The target is the DNA polymerase III subunit chi from Betaproteobacteria.

Target sequence: MTRIEFFFNVEDKLRKVAELSGAAVGKGRKLMVLTPDRETAARLGHVLWTQAPTGFLPHCRLDHALAAETPILIDWNAGQVPHHDVLINLQQSQPAFFSRFTRLIEIVGADEEDKVHARARYKFYRDRGYELRSFDASGAAL

Starting binder sequence: NLSEALERLIGQLKFRIFQAEVDLDSLEEKQEQEGESEDTVEESEERKKIIEEMKEILAELKEALARAQQ

Structure prediction before any mutation:
């Protein structure tokens, strides 16, 4: 059953995603990052490029020919996703396919609009009996 | 270290507020349903009491957070 992890009070979501992605890739995991739109996906790609001092955070979109071999997939449209280790959700709604992943990472920003949507997602998972683990922005357990 | 303890307290208060708001949202949605409900009058009145108690707890948590952030 998918483990669901919420990170709260995150001021810079894309920097947090880059940090979590680097840690997961370092452990040999493959990730899907579901973004709200094309612009966010592009910004995340730039952050990953600038945050990887060795350049070892390869990423591409779902429709890339090498998607299955690429450790980080970034897309706003949910097609066939070859990865099953880690899903990072940056959208307002729960991803329809989240249960196909071992881990789902939810990120909650500091602003009230983001918290409104996050409450709905938190309730959705809790009502369905998923294991929820909660962390502050630094990764310390709450 | 006192600064680290305060930051942890603030984080814990924010999380408790988030959880309480989730519970309050759920209770208010159920109370406002206009469709057919199998709730008795007694069940509806009990829910109203719980909602008011949760609003009081939430107000106390938010006040505690405000003091911690000073």
């Amino acid at each position: 059953m998918t483990r669901i992890e919420f990170f709260f009070n995150v001021e810079d979501k894309l920097r947090k995603v880059a940090e979590l992605s680097g840690a997961a890739v370092g452990k040999g995991r493959k990730l899907m990052v579901l973004t709200p739109d094309r612009e966010t996906a592009a910004r995340l790609g730039h952050v990953l490029w600038t945050q990887a001092p060795t350049g070892f955070l390869p990423h591409c979109r779902l429709d890339h020919a090498l998607a299955a071999e690429t450790p980080i997939l970034i897309d706003w449209n949910a097609g066939q996703v070859p990865h099953h280790d880690v899903l990072i959700n940056l959208q307002q709604s729960q991803p329809a396919f989240f249960s196909r992943f071992t881990r789902l990472i939810e990120i909650v920003g500091a602003d009230e609009e983001d918290k409104v949507h996050a409450r709905a997602r938190y309730k959705f998972y809790r009502d369905r009996g998923y294991e929820l683990r909660s962390f502050d922005a630094s990764g310390a357990a709450l | 270290n006192l600064s680290e303890a305060l930051e942890r307290l603030i984080g814990q208060l924010k999380f408790r507020i988030f959880q309480a708001e989730v519970d309050l949202d759920s209770l208010e949605e159920k109370q406002e349903q206009e469709g057919e409900s199998e709730d008795t009058v007694e069940e509806s009145e009990e829910r109203k009491k719980i909602i008011e108690e949760m609003k009081e707890i939430l107000a106390e948590l938010k006040e505690a957070l405000a003091r911690a952030q000073q």

All structures and binding effects described here are computed estimates, and none has been tested experimentally.

## Trial 1: V22Q and D23Q

The starting design is the first template, meaning the best design so far. V22Q and D23Q alter its first helix, where Val22 rests against target Arg119, Tyr122 and Lys123, and Asp23 forms a salt bridge with target Arg126. The variant is a far poorer predicted binder, with no reliable placement on the target. Losing a compact nonpolar side chain, a negative charge or both may be responsible.

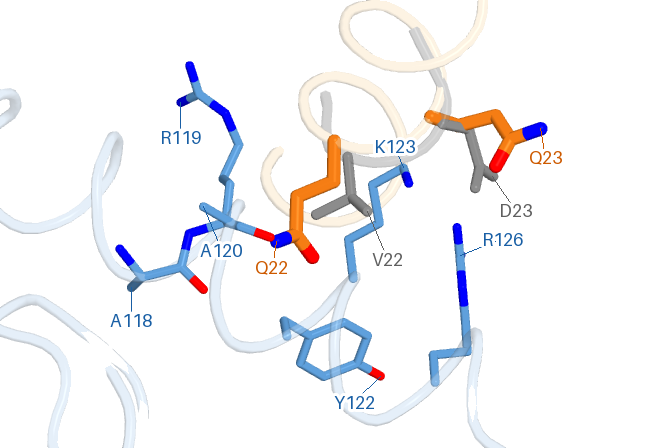
V22Q and D23Q are overlaid on the template pose near target Arg119, Tyr122, Lys123 and Arg126, with old side chains gray, new ones orange and target residues blue. Here and below, any dashes link polar atoms that lie close in one sampled model; the discussion ignores those that don't recur across predictions.

## Trial 2: F18M and V22I

F18M replaces a ring lying against target Phe8, Ala118, Arg119 and Tyr122, while V22I enlarges the nearby valine. Together they are computed to be strongly unfavorable. Ile22 keeps valine's partners, but Met18 no longer reaches Ala118. Binder Lys14 leaves target Asn9 and approaches the like-charged Lys115, and binder Glu21 and Ser26 lose packing, suggesting that the helix seats differently.

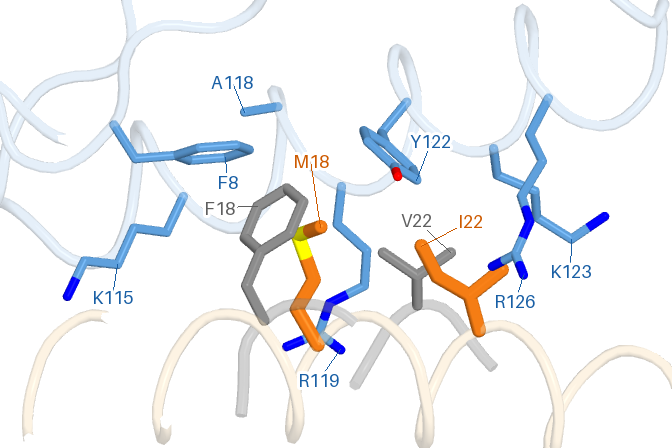
F18M and V22I are shown with target Phe8, Ala118, Arg119, Tyr122 and Lys123.

## Trial 3: F18A and D23E

F18A cuts the same ring back to a methyl group, and D23E lengthens the acid paired with target Arg126. The combination is predicted to be very harmful, and the binding geometry becomes uncertain. Since glutamate preserves the charge, the missing ring is the likelier cause.

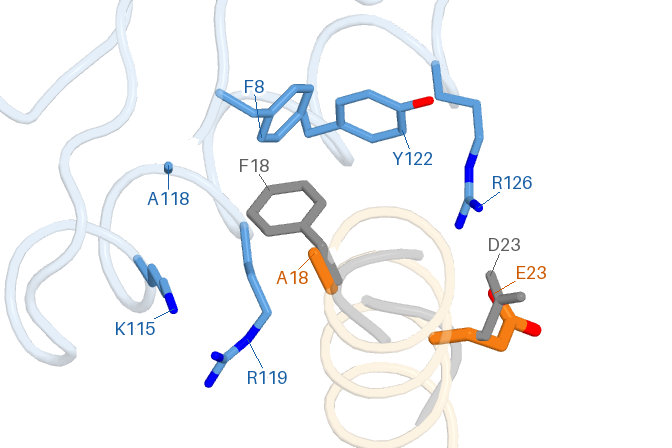
F18A and D23E are overlaid on the template pose near target Phe8, Tyr122 and Arg126.

## Trial 4: F15W and F18V

Binder Phe15, on the first helix, contacts target Phe8, Ser134 and Leu142. F15W enlarges it, while F18V shrinks its neighbor one turn along. The pair is expected to hurt binding severely, and no dependable complex emerges. Tryptophan may crowd its site, and valine probably cannot span the surface that Phe18 covers.

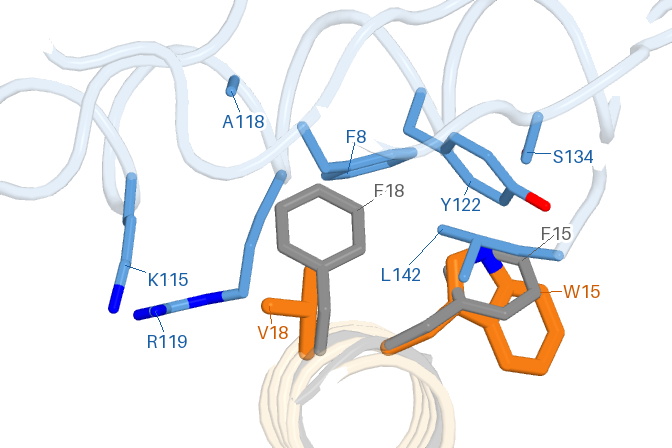
F15W and F18V are overlaid on the template pose near target Phe8, Tyr122, Ser134 and Leu142.

## Trial 5: F15A and V22L

F15A removes the ring beside target Phe8, and V22L adds bulk against target Arg119, Tyr122 and Lys123. This variant is a much poorer predicted binder and lacks a well-defined binding mode. Alanine likely leaves a gap, although a poorly fitting leucine could also contribute.

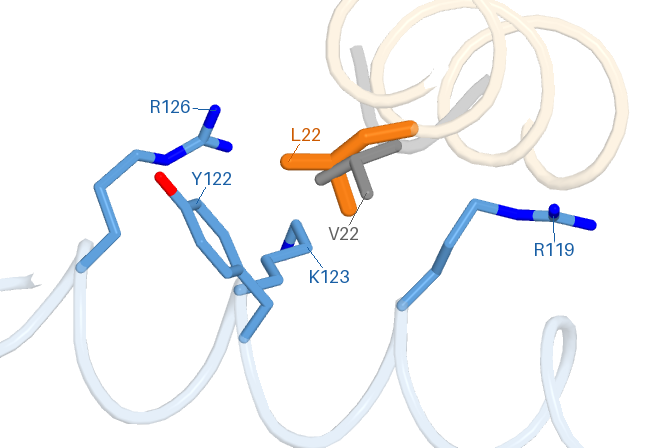
V22L is shown with target Arg119, Tyr122, Lys123 and Arg126.

## Trial 6: G11A and S26G

G11A and S26G flank these positions on the first helix, where Gly11 grazes target Leu142 and Ser26 leans on target Lys123. The result is a better predicted binder and becomes the template. Ala11 lightly touches target Asp136 and Leu142, while Gly26 keeps only faint contact with Lys123. These contacts hardly explain the gain; alanine may steady the helix, though the other edit introduces a glycine.

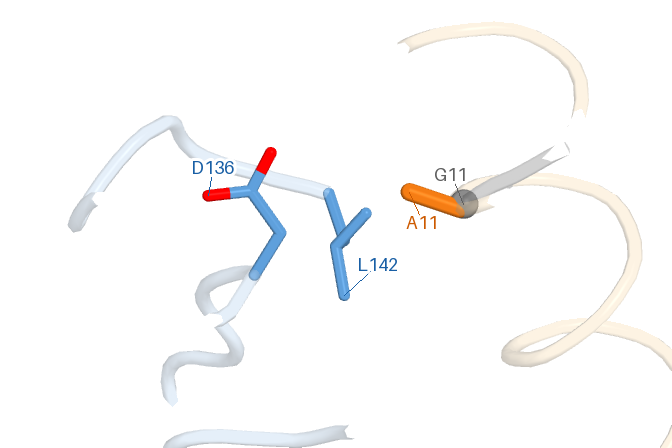
G11A is shown with target Asp136 and Leu142.

## Trial 7: A11D and K14Y

A11D places an acid where Ala11 brushes target Asp136 and Leu142, and K14Y replaces the lysine resting on target Asn9. The pair is computed to be unfavorable. Tyr14 contacts target Phe8, Asn9 and Lys115 and hydrogen-bonds to the Gly109 backbone, but Asp11 presses against Asp136. Repulsion between the acids plausibly outweighs the added contacts.

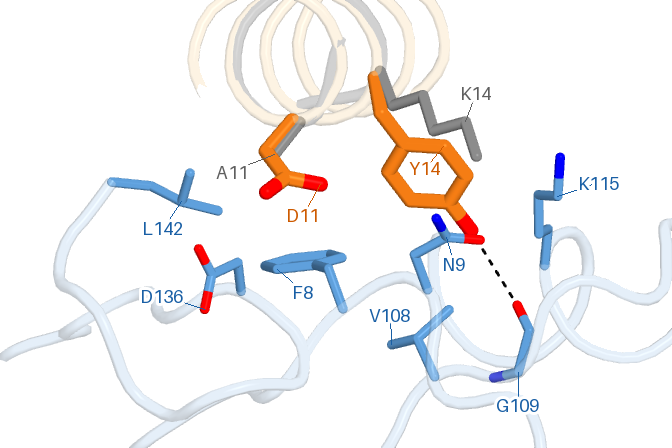
A11D and K14Y are shown with target Phe8, Asn9, Gly109, Lys115 and Asp136.

## Trial 8: F15Y and E36R

F15Y adds a hydroxyl to the ring against target Phe8, Ser134 and Leu142. E36R reverses a charge in a binder loop that has no persistent target contact. The edits are predicted to be helpful, and both enter the template. Tyr15 retains the packing and hydrogen-bonds to target Tyr122 and Ser134, while binder Glu29 gains a salt bridge with target Lys123. Arg36 remains off the interface. The new polar contacts may account for the gain, but neither edit is tested alone.

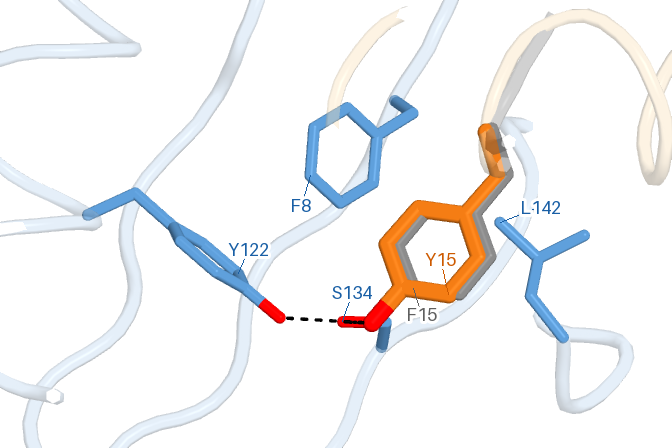
F15Y is shown with target Phe8, Tyr122, Ser134 and Leu142.

## Trial 9: R8Q and R47V

R8Q and R47V remove positive charges from the binder's first and second helices, at positions without lasting target contact. They are predicted to be harmless but bring no gain, so the template stands. Neither new residue engages the target, which likely explains the tolerance.

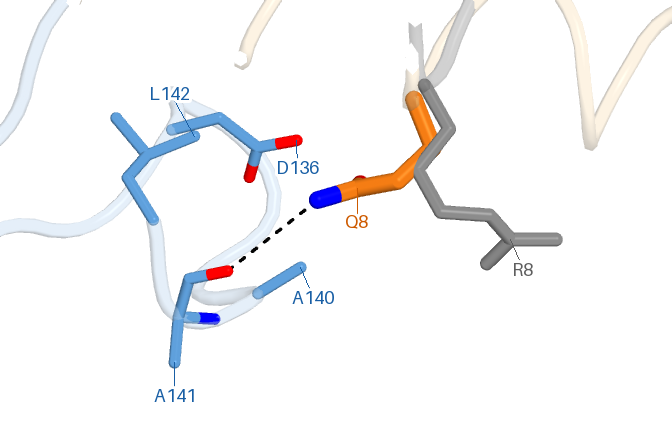
R8Q is shown with target Asp136, Ala140, Ala141 and Leu142.

## Trial 10: Y15H and D23Y

Y15H shrinks the ring that hydrogen-bonds to target Tyr122 and Ser134, and D23Y replaces the acid facing target Arg126. These edits are expected to hurt binding. His15 keeps the packing and the Ser134 bond but loses the bond to Tyr122, and Tyr23 finds no stable partner. The lost salt bridge and the smaller, more polar ring are both plausible costs.

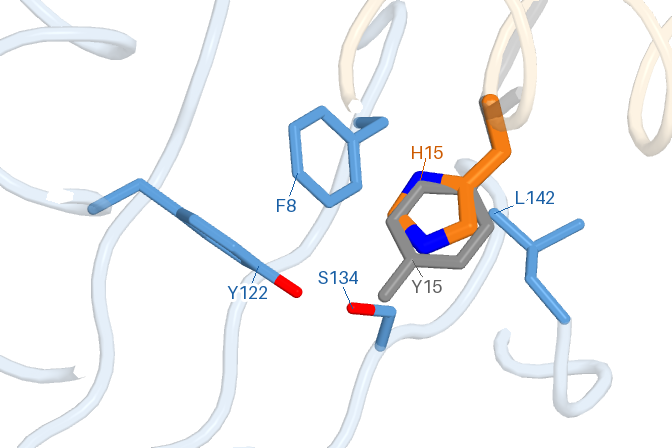
Y15H is shown with target Phe8, Tyr122, Ser134 and Leu142.

## Trial 11: L9A and Q19L

On the binder's first helix, L9A trims a residue with no regular target contact, and Q19L replaces one that just reaches target Tyr122. Predicted binding is essentially unchanged, and the template is kept. Leu19 now packs against Tyr122, but binder Tyr15 loses its hydrogen bond to that residue. The two effects may cancel, or both may be small.

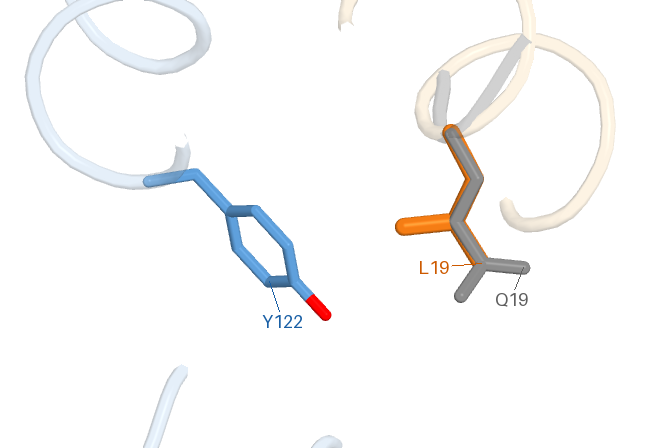
Q19L is shown with target Tyr122.

## Trial 12: Y15L and F18N

Y15L and F18N replace both binder rings that meet target Phe8, one with an aliphatic side chain and one with a small amide. The combination is computed to be highly unfavorable and cannot be positioned reliably on the target. Neither replacement offers the broad, flat surface that this patch appears to need.

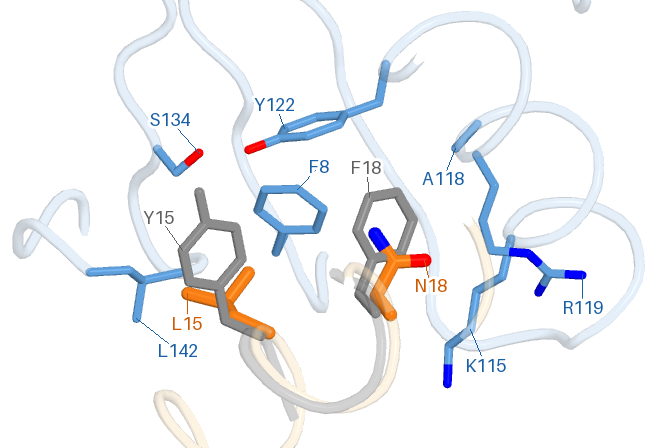
Y15L and F18N are overlaid on the template pose near target Phe8, Ala118, Tyr122 and Leu142.

## Trial 13: Q12W and F18V

Q12W puts a large ring where binder Gln12 lies against target Leu142, and F18V again shortens the side chain reaching target Phe8 and Ala118. The variant is a far poorer predicted binder, without a trustworthy bound structure. Tryptophan may contribute, but the resemblance to earlier Phe18 replacements points toward the lost ring.

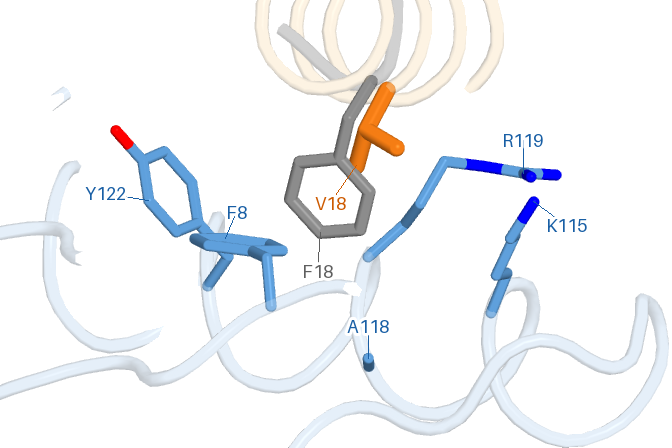
F18V is overlaid on the template pose near target Phe8, Ala118, Arg119 and Tyr122.

## Trial 14: K14R and Y15F

K14R keeps a positive charge beside target Asn9, and Y15F removes the hydroxyl bonded to target Tyr122 and Ser134. The pair is computed to be roughly neutral and is not adopted. Arg14 only skims Asn9, while Phe15 preserves the packing without the hydrogen bonds. Unless arginine compensates, the ring seems to matter more than its hydroxyl, which cautions against crediting F15Y alone in trial 8.

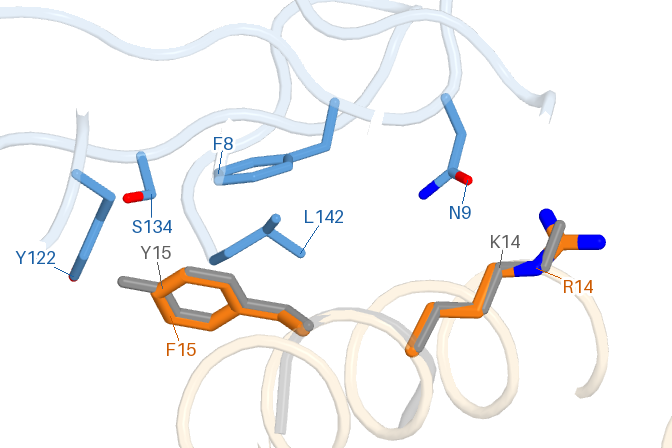
K14R and Y15F are shown with target Phe8, Asn9, Tyr122, Ser134 and Leu142.

## Trial 15: K14V and D25E

K14V shortens the side chain on target Asn9, and D25E lengthens a first-helix acid that forms a salt bridge with target Arg119. Together they are predicted to be harmful. Glu25 keeps the bridge and adds packing against Arg119, whereas Val14 scarcely reaches Asn9. Because Arg14 makes similarly weak contact without a net penalty, valine's lack of charge or lower helix propensity may matter more. A cost from Glu25 cannot be excluded.

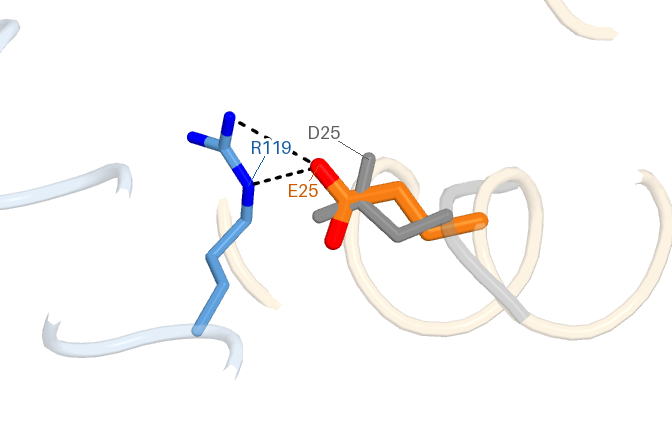
D25E is shown with target Arg119.

## Trial 16: A11V and Y15P

A11V enlarges the alanine in light contact with target Asn9, Asp136 and Leu142, and Y15P substitutes proline for the hydrogen-bonded ring. The edits are expected to hurt binding greatly. Val11 rests on Asp136, and Pro15 still touches target Phe8 and Leu142 but loses Ser134 and the hydrogen bonds. Binder Gln19 gains a hydrogen bond to target Tyr122, while binder Gln12 leaves Leu142. Proline probably distorts the helix as well as removing the aromatic surface.

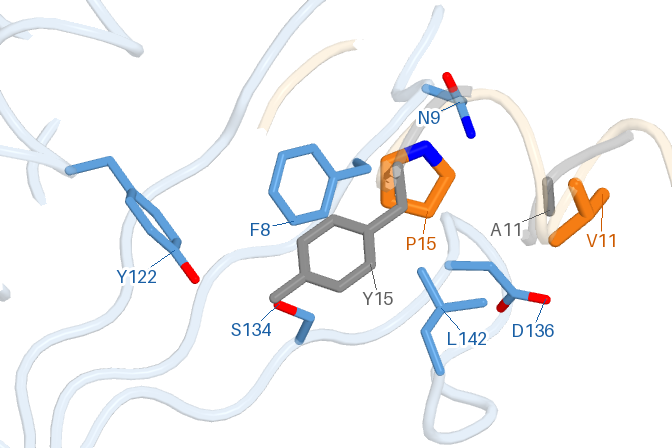
A11V and Y15P are shown with target Phe8, Tyr122, Ser134, Asp136 and Leu142.

## Final design and target preferences

The best design is the trial 8 variant, carrying G11A, F15Y, S26G and E36R. It is a better predicted binder than the starting design, and its interface is modeled with confidence.

Final binder sequence: NLSEALERLIAQLKYRIFQAEVDLDGLEEKQEQEGRSEDTVEESEERKKIIEEMKEILAELKEALARAQQ

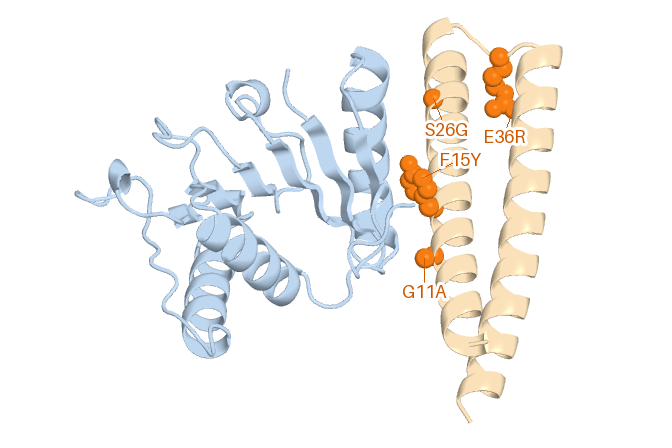
The final complex is shown with the target pale blue, the binder pale orange and side chains differing from the start as orange spheres.

The predictions favor a helix presenting tyrosine or phenylalanine at binder position 15, against target Phe8, Ser134 and Leu142, and phenylalanine at 18, against target Phe8, Ala118, Arg119 and Tyr122. A compact valine at 22 extends this nonpolar face. Every variant replacing Phe18 or Val22 is a much poorer predicted binder, although each also carries a second edit.

Around this core, the models favor acids facing the target's basic helix: binder Glu21 and Asp25 toward Arg119, Asp23 toward Arg126, and Glu29 toward Lys123. At the other end, they favor a small, uncharged residue at 11 and lysine or arginine at 14, with Gln12 resting on target Leu142. Binder positions 8, 9, 19 and 47 appear more tolerant. The predictions argue against an acid beside target Asp136, proline within the binding helix, and small or nonaromatic residues at 15 and 18.